# Substitutions in a minibinder against TctD

The target was the transcriptional regulatory protein TctD.

Target sequence: MRILIAEDDSILADALTRSLRQGGYAVDHVKTGLEADSALCAQTFDLLILDLGLPRLPGHEVLRRLRARNSHLPVLILTASDSVDARVKGLDLGADDYMAKPFALAELEARVRALTRRGAGADAARRGRRLDGHPSRPAQLRPGRTNRLYQ

Starting minibinder: MSEEAKIVKNIIKSFIETYGIKNEEELIYWFGNPGSEDEFYVRKAILRQFLKREGYEEYLKYVDKVTFEEYLEILEELQ

Modelled complex:
């Protein structure tokens, strides 16, 4: 599982990187929206953690471009705003989940697990029905990390 | 404990009151395992975000300077 963190606050990004790597994730970090957009075009990730207040290219534009490319990459937004309008706007832009700063470490970890489990649940580990779709999803019947006999 | 550490203790008290943290389990929910040095850096980051949101940027330096050992002492005193 590989996570991209797009966050310009290096102290927060370092803390998140340490915590997520300790949880067994491969973690890449970029500080600007342009770097995030470039990384998303050049490499494959299982989750994007995206700060909306990025320099060079705003985070909402990163997300808009990502979705315009028909990507279904799970996106967790981090933001300094906790207003109802900001949360609705983030979800309307195609984010999968949303967190205001400051956030609880356990909540971040749970949301990361949920978003990456959704991807893994769609992967080869799925109960015989396996897989997310033909063009963008693997076949339902391929063996995977989680087997229906596993239960 | 140093005067700087006493300031950090008060910042943590303010955080606890602001978010209604009632016990050690809820504190771990926010800050992670107190015995983990890696999670100590996460706690510093969370406390910094709290101070920025509340308009207390002048206090960031105290959070930045607190050591892991001092932080453990602060938590013990808050019990």
């Amino acid at each position: 599982m590989r996570i991209l963190i797009a966050e310009d606050d290096s102290i927060l990004a370092d803390a998140l990187t340490r915590s997520l790597r300790q949880g067994g994730y491969a973690v890449d970090h970029v500080k600007t929206g342009l770097e995030a957009d470039s990384a998303l075009c050049a490499q494959t990730f299982d989750l994007l953690i995206l700060d909306l207040g990025l320099p060079r290219l705003p985070g909402h534009e990163v997300l808009r471009r990502l979705r315009a490319r028909n990507s279904h990459l799970p996106v967790l937004i981090l933001t300094a705003s906790d207003s109802v309008d900001a949360r609705v706007k983030g979800l309307d832009l195609g984010a999968d989940d949303y967190m205001a700063k400051p956030f609880a470490l356990a909540e971040l970890e749970a949301r990361v697990r949920a978003l990456t489990r959704r991807g893994a649940g769609a992967d080869a580990a799925r109960r015989g029905r396996r897989l997310d779709g033909h063009p963008s999803r693997p076949a339902q019947l391929r063996p995977g990390r989680t087997n229906r006999l596993y239960q | 404990m140093s005067e700087e550490a006493k300031i950090v203790k008060n910042i943590i008290k303010s955080f606890i009151e602001t978010y209604g943290i009632k016990n050690e389990e809820e504190l771990i929910y926010w800050f992670g395992n107190p015995g983990s040095e890696d999670e100590f850096y996460v706690r510093k980051a969370i406390l910094r975000q709290f101070l920025k949101r509340e308009g207390y940027e002048e206090y960031l330096k105290y959070v930045d300077k607190v050591t892991f050992e001092e932080y453990l002492e602060i938590l013990e005193e808050l019990q």

All structures and binding effects described here were computed, and none has been checked by experiment.

## Trial 1: W30Y

With W30Y, predicted affinity fell sharply. In the starting design, Trp30 of the binder's second helix lay against target Pro102, Phe103 and Ala104, with a backbone hydrogen bond to Leu105. The variant could not be placed reliably on the target, so tyrosine's contacts were unknown.

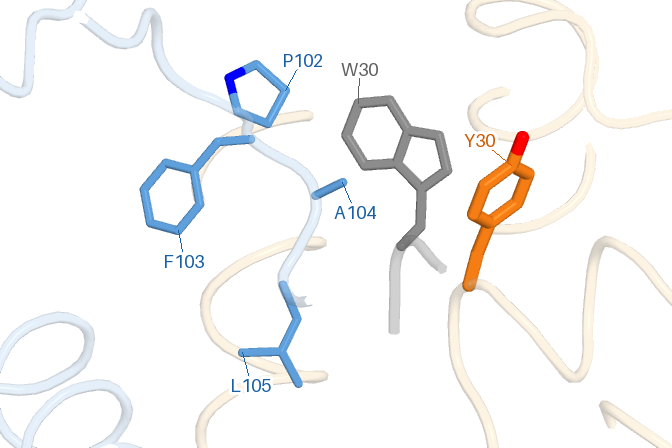
W30Y overlaid on the earlier pose near target Pro102, Phe103, Ala104 and Leu105, with the old side chain gray, the new one orange and target residues blue. Each close-up shows one of several predicted models, with close polar atoms joined by dashes; a bond that most other predictions lack is treated as absent in the text.

## Trial 2: E39M

E39M raised predicted affinity. Glu39, in the binder's third helix, had rested on target Leu105, close to the like charge of Glu109. Methionine only grazed Gln22 and Leu105, so relief of repulsion seemed a likelier explanation than new packing. The pose also shifted, bringing binder Gln49 against target Leu12. This design became the reference.

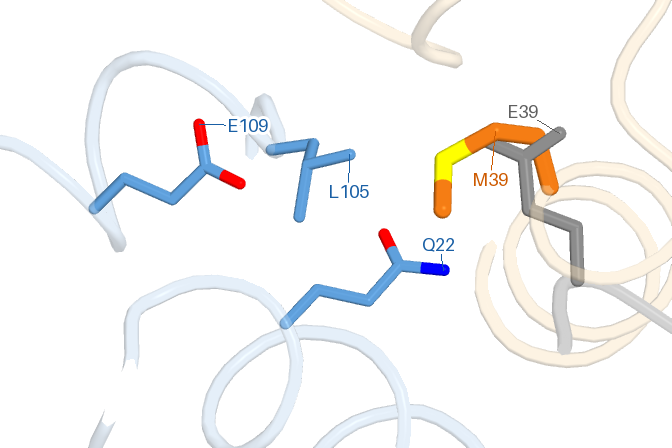
E39M beside target Gln22, Leu105 and Glu109.

## Trial 3: W30Y

Introduced into the new reference, W30Y lowered predicted affinity. Tyrosine kept the contact with target Ala104 and the backbone bond to Leu105, but lost Pro102 and Phe103. A single ring apparently could not cover the stretch of loop that the indole had. The substitution was dropped.

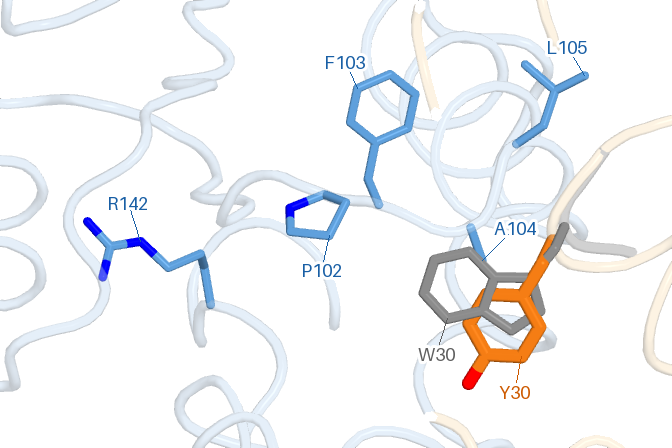
W30Y with target Pro102, Phe103, Ala104 and Leu105.

## Trial 4: Y41I+V42W

Predicted affinity rose with Y41I+V42W, both in the third helix. Tyr41 had leaned on target Arg18, whereas isoleucine met the nonpolar Ile11 and Ala15. Val42 had reached only target Ala15 and Leu105; tryptophan added Leu12, Leu16, Phe103 and Ala104, plausibly burying more hydrophobic surface.

As the pose shifted, binder Met39 settled onto target Leu105 and binder Arg48 formed a salt bridge with Asp9, while binder Tyr29 lost its backbone bonds to Leu105 and Ala106. This trial alone could not divide the credit, and both substitutions entered the reference.

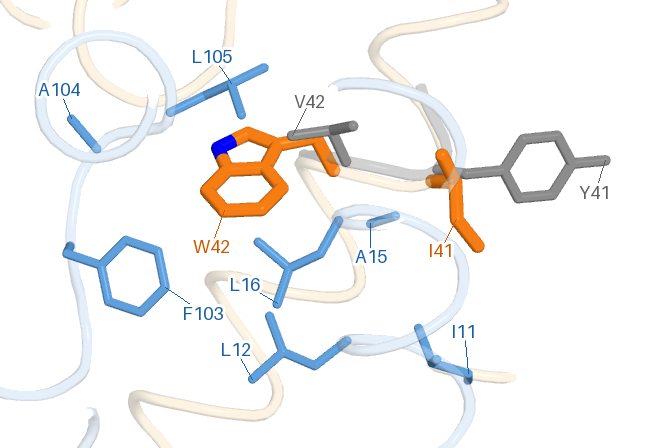
Y41I+V42W among target Ile11, Leu12, Ala15, Leu16, Phe103, Ala104 and Leu105.

## Trial 5: Q49M

Q49M brought a rise in predicted affinity. The binder's Gln49, further along the third helix, already touched target Leu12, Lys101 and Pro102. Methionine kept these and reached Phe103 too. A flexible, nonpolar side chain probably suited this largely hydrophobic site better than an amide did. Met49 was carried forward.

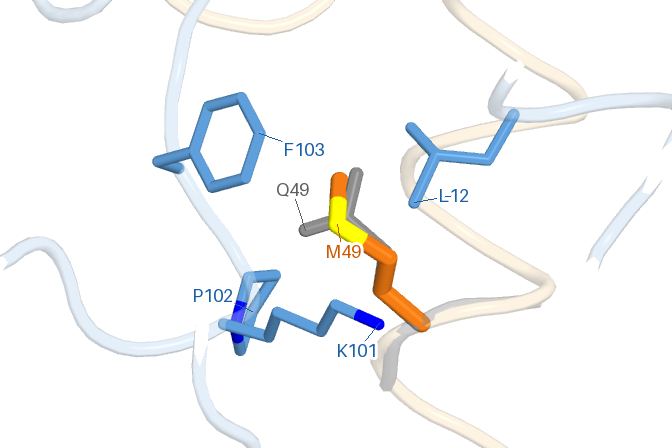
Q49M against target Leu12, Lys101, Pro102 and Phe103.

## Trial 6: K44V+D64Y

Predicted affinity fell steeply with K44V+D64Y. Binder Lys44 and Asp64, in the third and fourth helices, had only brushed target Ile11. Valine did likewise and tyrosine made firmer contact, while binder Phe15 came away from target Pro102. These small changes did not readily explain the loss, and the reference stood.

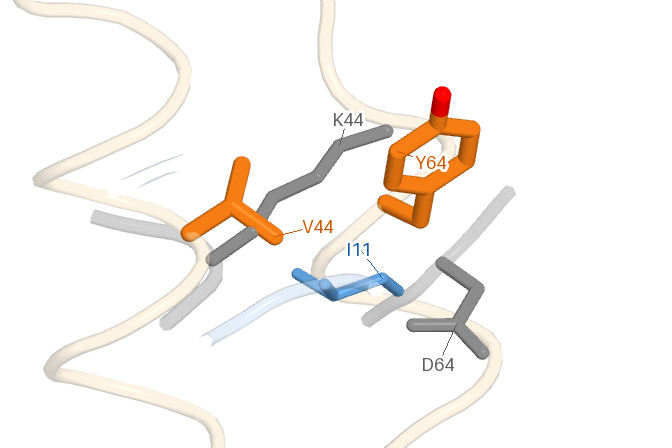
K44V+D64Y near target Ile11.

## Trial 7: W42V

Reverting position 42 with W42V lowered predicted affinity. In the reference, the binder's tryptophan sat among target Ala15, Leu16, Phe103, Leu105 and Leu108, hydrogen bonding to Ser19 and the Ala15 backbone. Valine retained only Leu105, although binder Ala45 gained contact with Ile11. This isolated a contribution from Trp42, probably both bulk and hydrogen bonding, and tryptophan stayed.

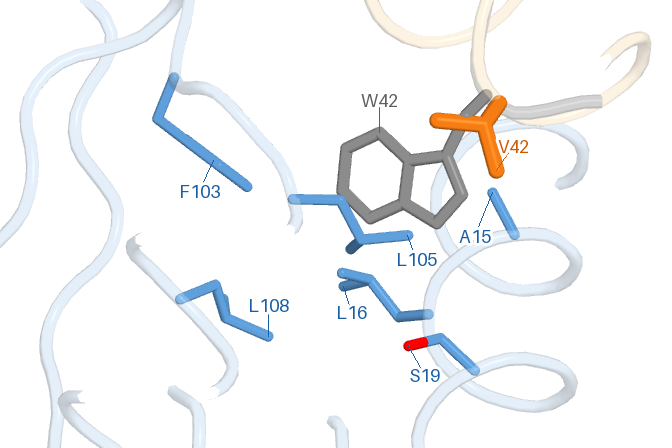
W42V amid target Ala15, Leu16, Ser19, Phe103, Leu105 and Leu108.

## Trial 8: M49D

M49D caused a large fall in predicted affinity. Aspartate still touched target Lys101 and Pro102, but gave up Leu12 and Phe103 and put a negative charge near Asp9. Lost packing and repulsion probably acted together. The shifted pose restored backbone bonds from binder Tyr29 and Trp30 to target Ala106 and Leu105, without making up the difference. Met49 was kept.

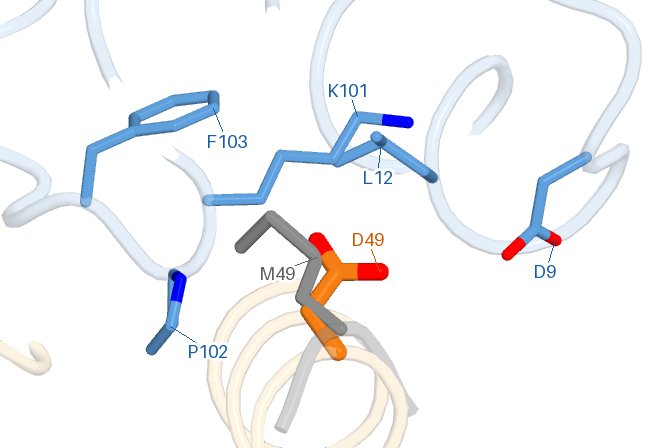
M49D with target Asp9, Leu12, Lys101, Pro102 and Phe103.

## Trial 9: W42I+R48N

For W42I+R48N, predicted affinity fell a long way. Isoleucine touched target Ala15, Ser19 and Leu105, but lacked tryptophan's hydrogen bonds and its reach to Leu16, Phe103 and Leu108. Asparagine lost Arg48's salt bridge to target Asp9 and scarcely met Ile11. The binder moved, gaining a salt bridge from its Asp38 to target Arg18 but loosening its hold on Lys101 and Pro102. Either substitution could have been costly, and neither was kept.

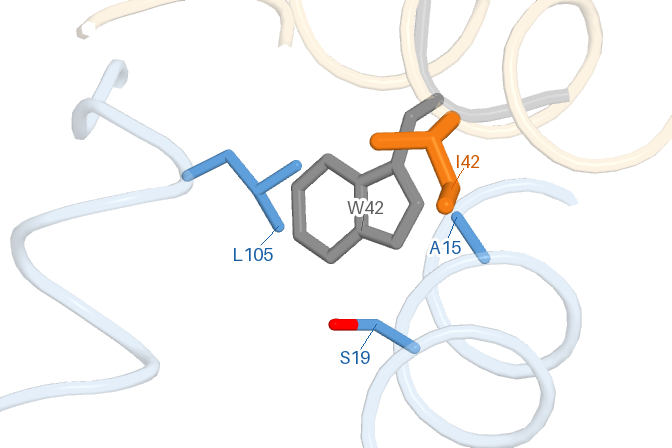
W42I near target Ala15, Ser19 and Leu105, with the old binder overlaid on the new pose.

## Trial 10: K44W+M49A

K44W+M49A sharply reduced predicted affinity. Tryptophan lay more fully on target Ile11 than lysine had, but alanine kept only Pro102 of methionine's partners, leaving Leu12, Lys101 and Phe103. Emptying that site was a plausible cause, though the effects were not separated. Backbone bonds to target Leu105 and Ala106 returned, again with no rescue, and the reference was unchanged.

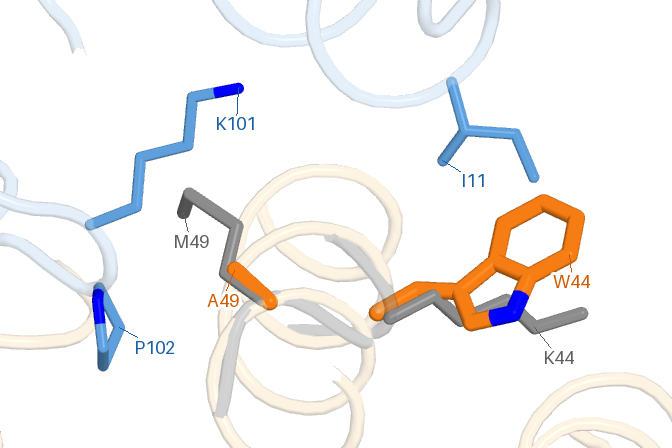
K44W+M49A near target Ile11, Lys101 and Pro102, with the old binder overlaid on the new pose.

## Trial 11: Y29L+R48L

Predicted affinity fell with Y29L+R48L. In the binder's second helix, Leu29 traded tyrosine's contact with target Ala104 for one with Ala106, and made backbone bonds to Leu105 and Ala106. Leu48 still covered target Ile11 but could not pair with Asp9, and binder Phe15 left Pro102. The missing salt bridge may have contributed. The pair was discarded.

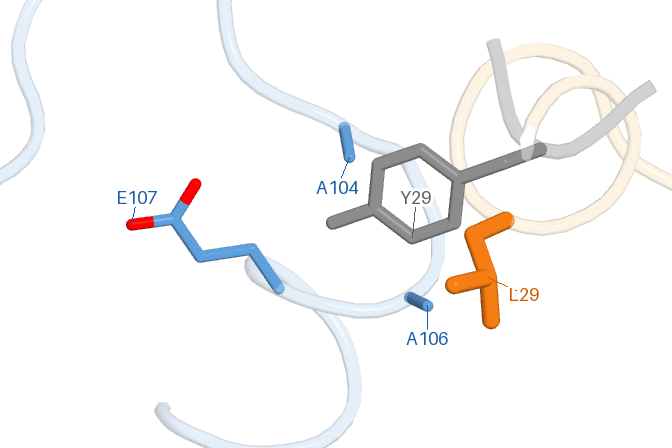
Y29L beside target Ala104, Ala106 and Glu107.

## Trial 12: R53M

R53M lowered predicted affinity. The binder's Arg53, late in the third helix, had formed a salt bridge with target Asp82 and a hydrogen bond to the Lys101 backbone. In a shifted pose, methionine rested on Lys101 and Pro102 but replaced neither interaction. This site appeared to prefer a charged hydrogen-bond donor, and arginine remained.

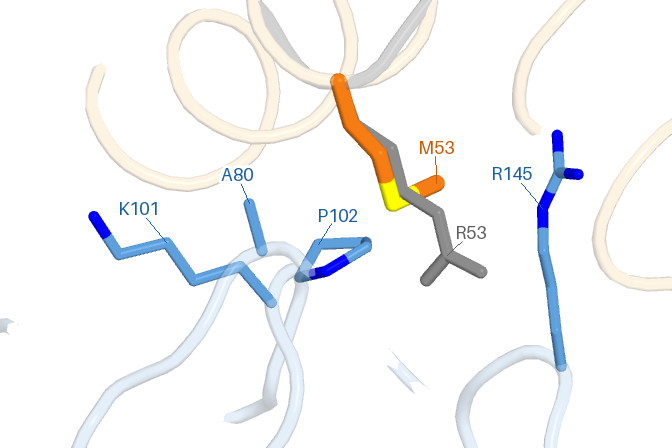
R53M near target Ala80, Lys101 and Pro102, with the old binder overlaid on the new pose.

## Trial 13: A45S

A large fall in predicted affinity followed A45S. Binder Ala45 had sat against target Leu12, whereas serine made only glancing contact with Ile11, Leu12 and Ala15. A hydroxyl in these nonpolar surroundings probably gave up water without finding a partner, and serine also favors helices less than alanine does. Ala45 stayed.

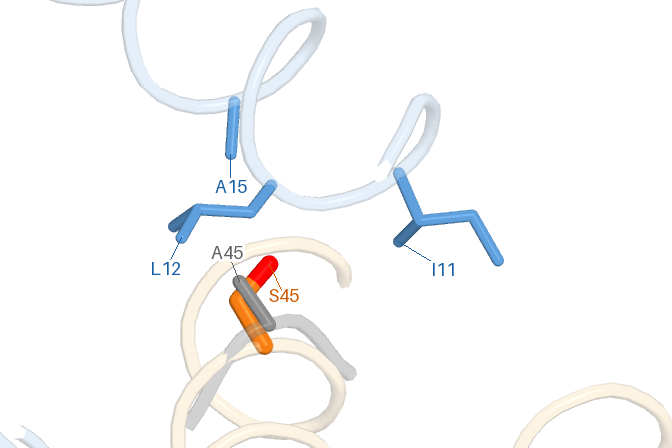
A45S facing target Ile11, Leu12 and Ala15.

## Trial 14: W42I+K44V

W42I+K44V sent predicted affinity far below that of the reference. Isoleucine again reached only target Ala15, Ser19 and Leu105, without tryptophan's hydrogen bonds, and Val44 had no consistent target contact. The pose shifted, and binder Phe15 left target Pro102. Losing Trp42 probably mattered, but K44V had also featured in the loss in trial 6, and valine may have weakened the helix. Neither was adopted.

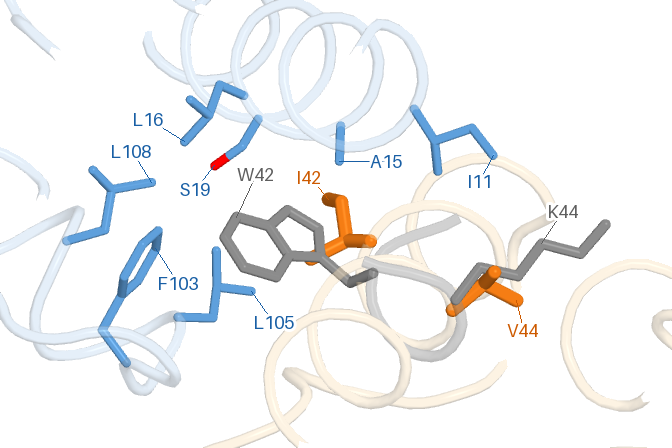
W42I+K44V with target Ile11, Ala15, Leu16, Ser19, Phe103, Leu105 and Leu108.

## Trial 15: Y29Q+F50L

With Y29Q+F50L, predicted affinity fell markedly. Like leucine before it, Gln29 exchanged target Ala104 for Ala106 and made backbone bonds to Leu105 and Ala106. Binder Phe50 had only skimmed target Pro102; in the shifted pose, leucine met Leu141 near the target's C-terminus. The contacts offered no clear explanation for so large a loss, and both aromatic residues were retained.

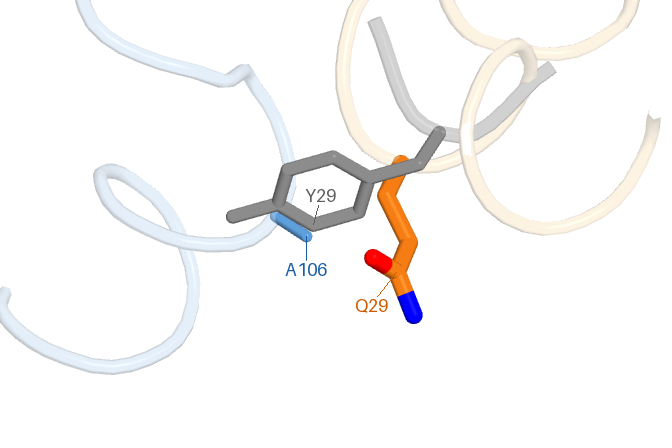
Y29Q near target Ala106, with the old binder overlaid on the new pose.

## Trial 16: A45E+I46A

Predicted affinity fell heavily with A45E+I46A. Binder Ala45 had faced target Leu12, and Ile46 had lightly touched Pro102 and Phe103. No dependable pose emerged for the variant, so any explanation was tentative. A carboxylate would be poorly suited to the space beside Leu12, and trimming Ile46 might have loosened the binder's own packing. The reference held.

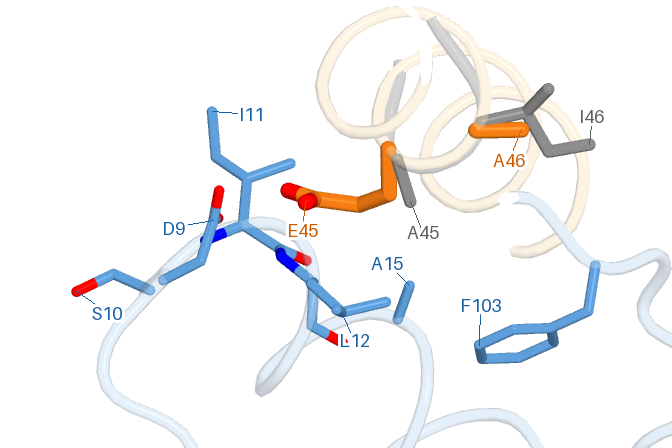
A45E+I46A overlaid on the earlier pose near target Asp9, Ile11, Leu12, Ala15 and Phe103.

## Trial 17: M39R

M39R reduced predicted affinity. Arginine lay on target Leu105 just as methionine had, and formed no salt bridge with Glu109. The contacts did not account for the fall, but together with trial 2 it suggested that a neutral side chain suited this position better than either charge. Met39 remained.

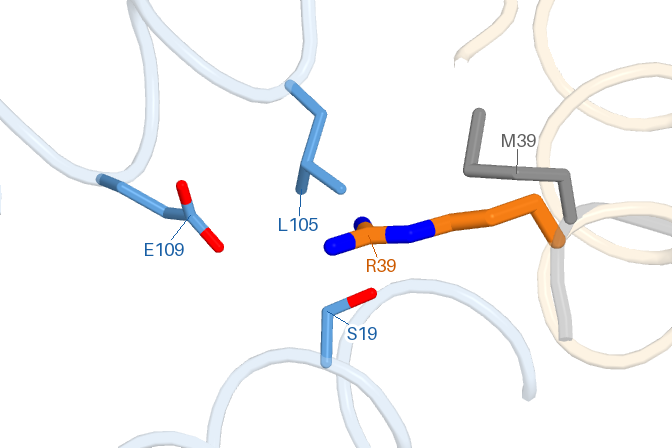
M39R near target Ser19, Leu105 and Glu109.

## Trial 18: W30S

Predicted affinity fell with W30S. Serine merely grazed target Ala104, where tryptophan had covered Pro102, Phe103 and Ala104. A new hydrogen bond from binder Asp38 to target Gln22 did not compensate. As with tyrosine, reduced coverage of the loop was the likely cause, and Trp30 was kept.

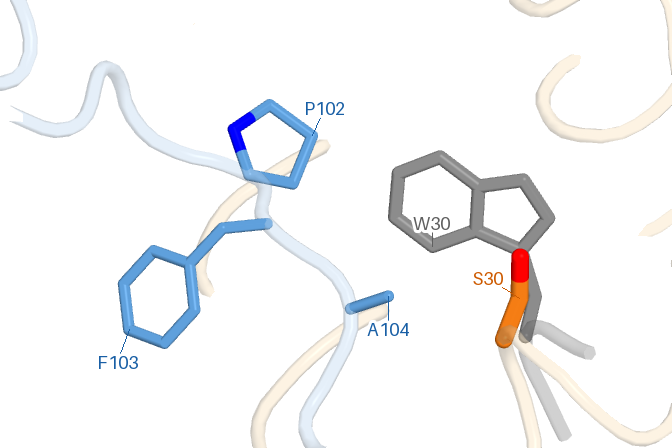
W30S beside target Pro102, Phe103 and Ala104.

## The final design

The best design was the reference set in trial 5, carrying E39M+Y41I+V42W+Q49M. Its predicted affinity was far above that of the start, and its interface was modeled with confidence.

Final sequence: MSEEAKIVKNIIKSFIETYGIKNEEELIYWFGNPGSEDMFIWRKAILRMFLKREGYEEYLKYVDKVTFEEYLEILEELQ

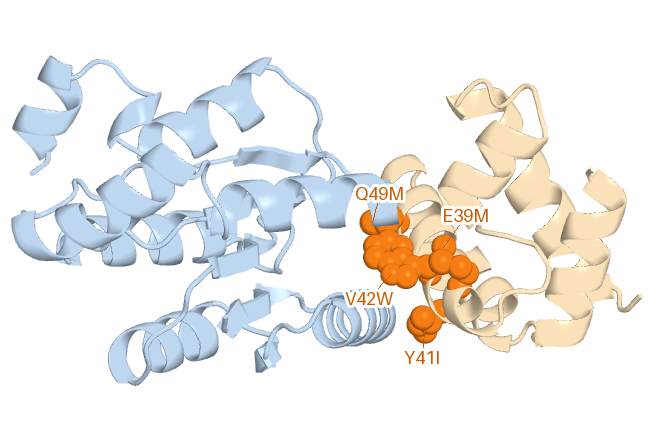
The final complex, with the target pale blue, the binder pale orange and the side chains that differ from the start as orange spheres.

## What the target wants from a binder

The predictions favored hydrophobic coverage of the target's helical face from Ile11 to Ser19 and its stretch from Pro102 to Leu108. On the binder, that meant tryptophan at 42 for packing and hydrogen bonding, tryptophan at 30 across the target's Pro102 to Ala104 loop, and methionine at 49 between Leu12 and Phe103. Position 45 suited a small, nonpolar alanine, and 39 a neutral methionine. Binder Phe15, Tyr19, Tyr29 and Ile41 added packing, though none was tested alone.

Beside this surface, the models favored positive charge: binder Arg53 paired with target Asp82, and binder Arg48 and Lys52 with target Asp9. Only Arg53 was tested in isolation.

The predictions argued against shrinking either tryptophan, putting a polar residue at 45, replacing Arg53 with a nonpolar one, or placing acids near target Asp9 or Glu109. Extra contact with target Ile11 and restored backbone bonds to Leu105 and Ala106 did not make up for losing the main side-chain interactions.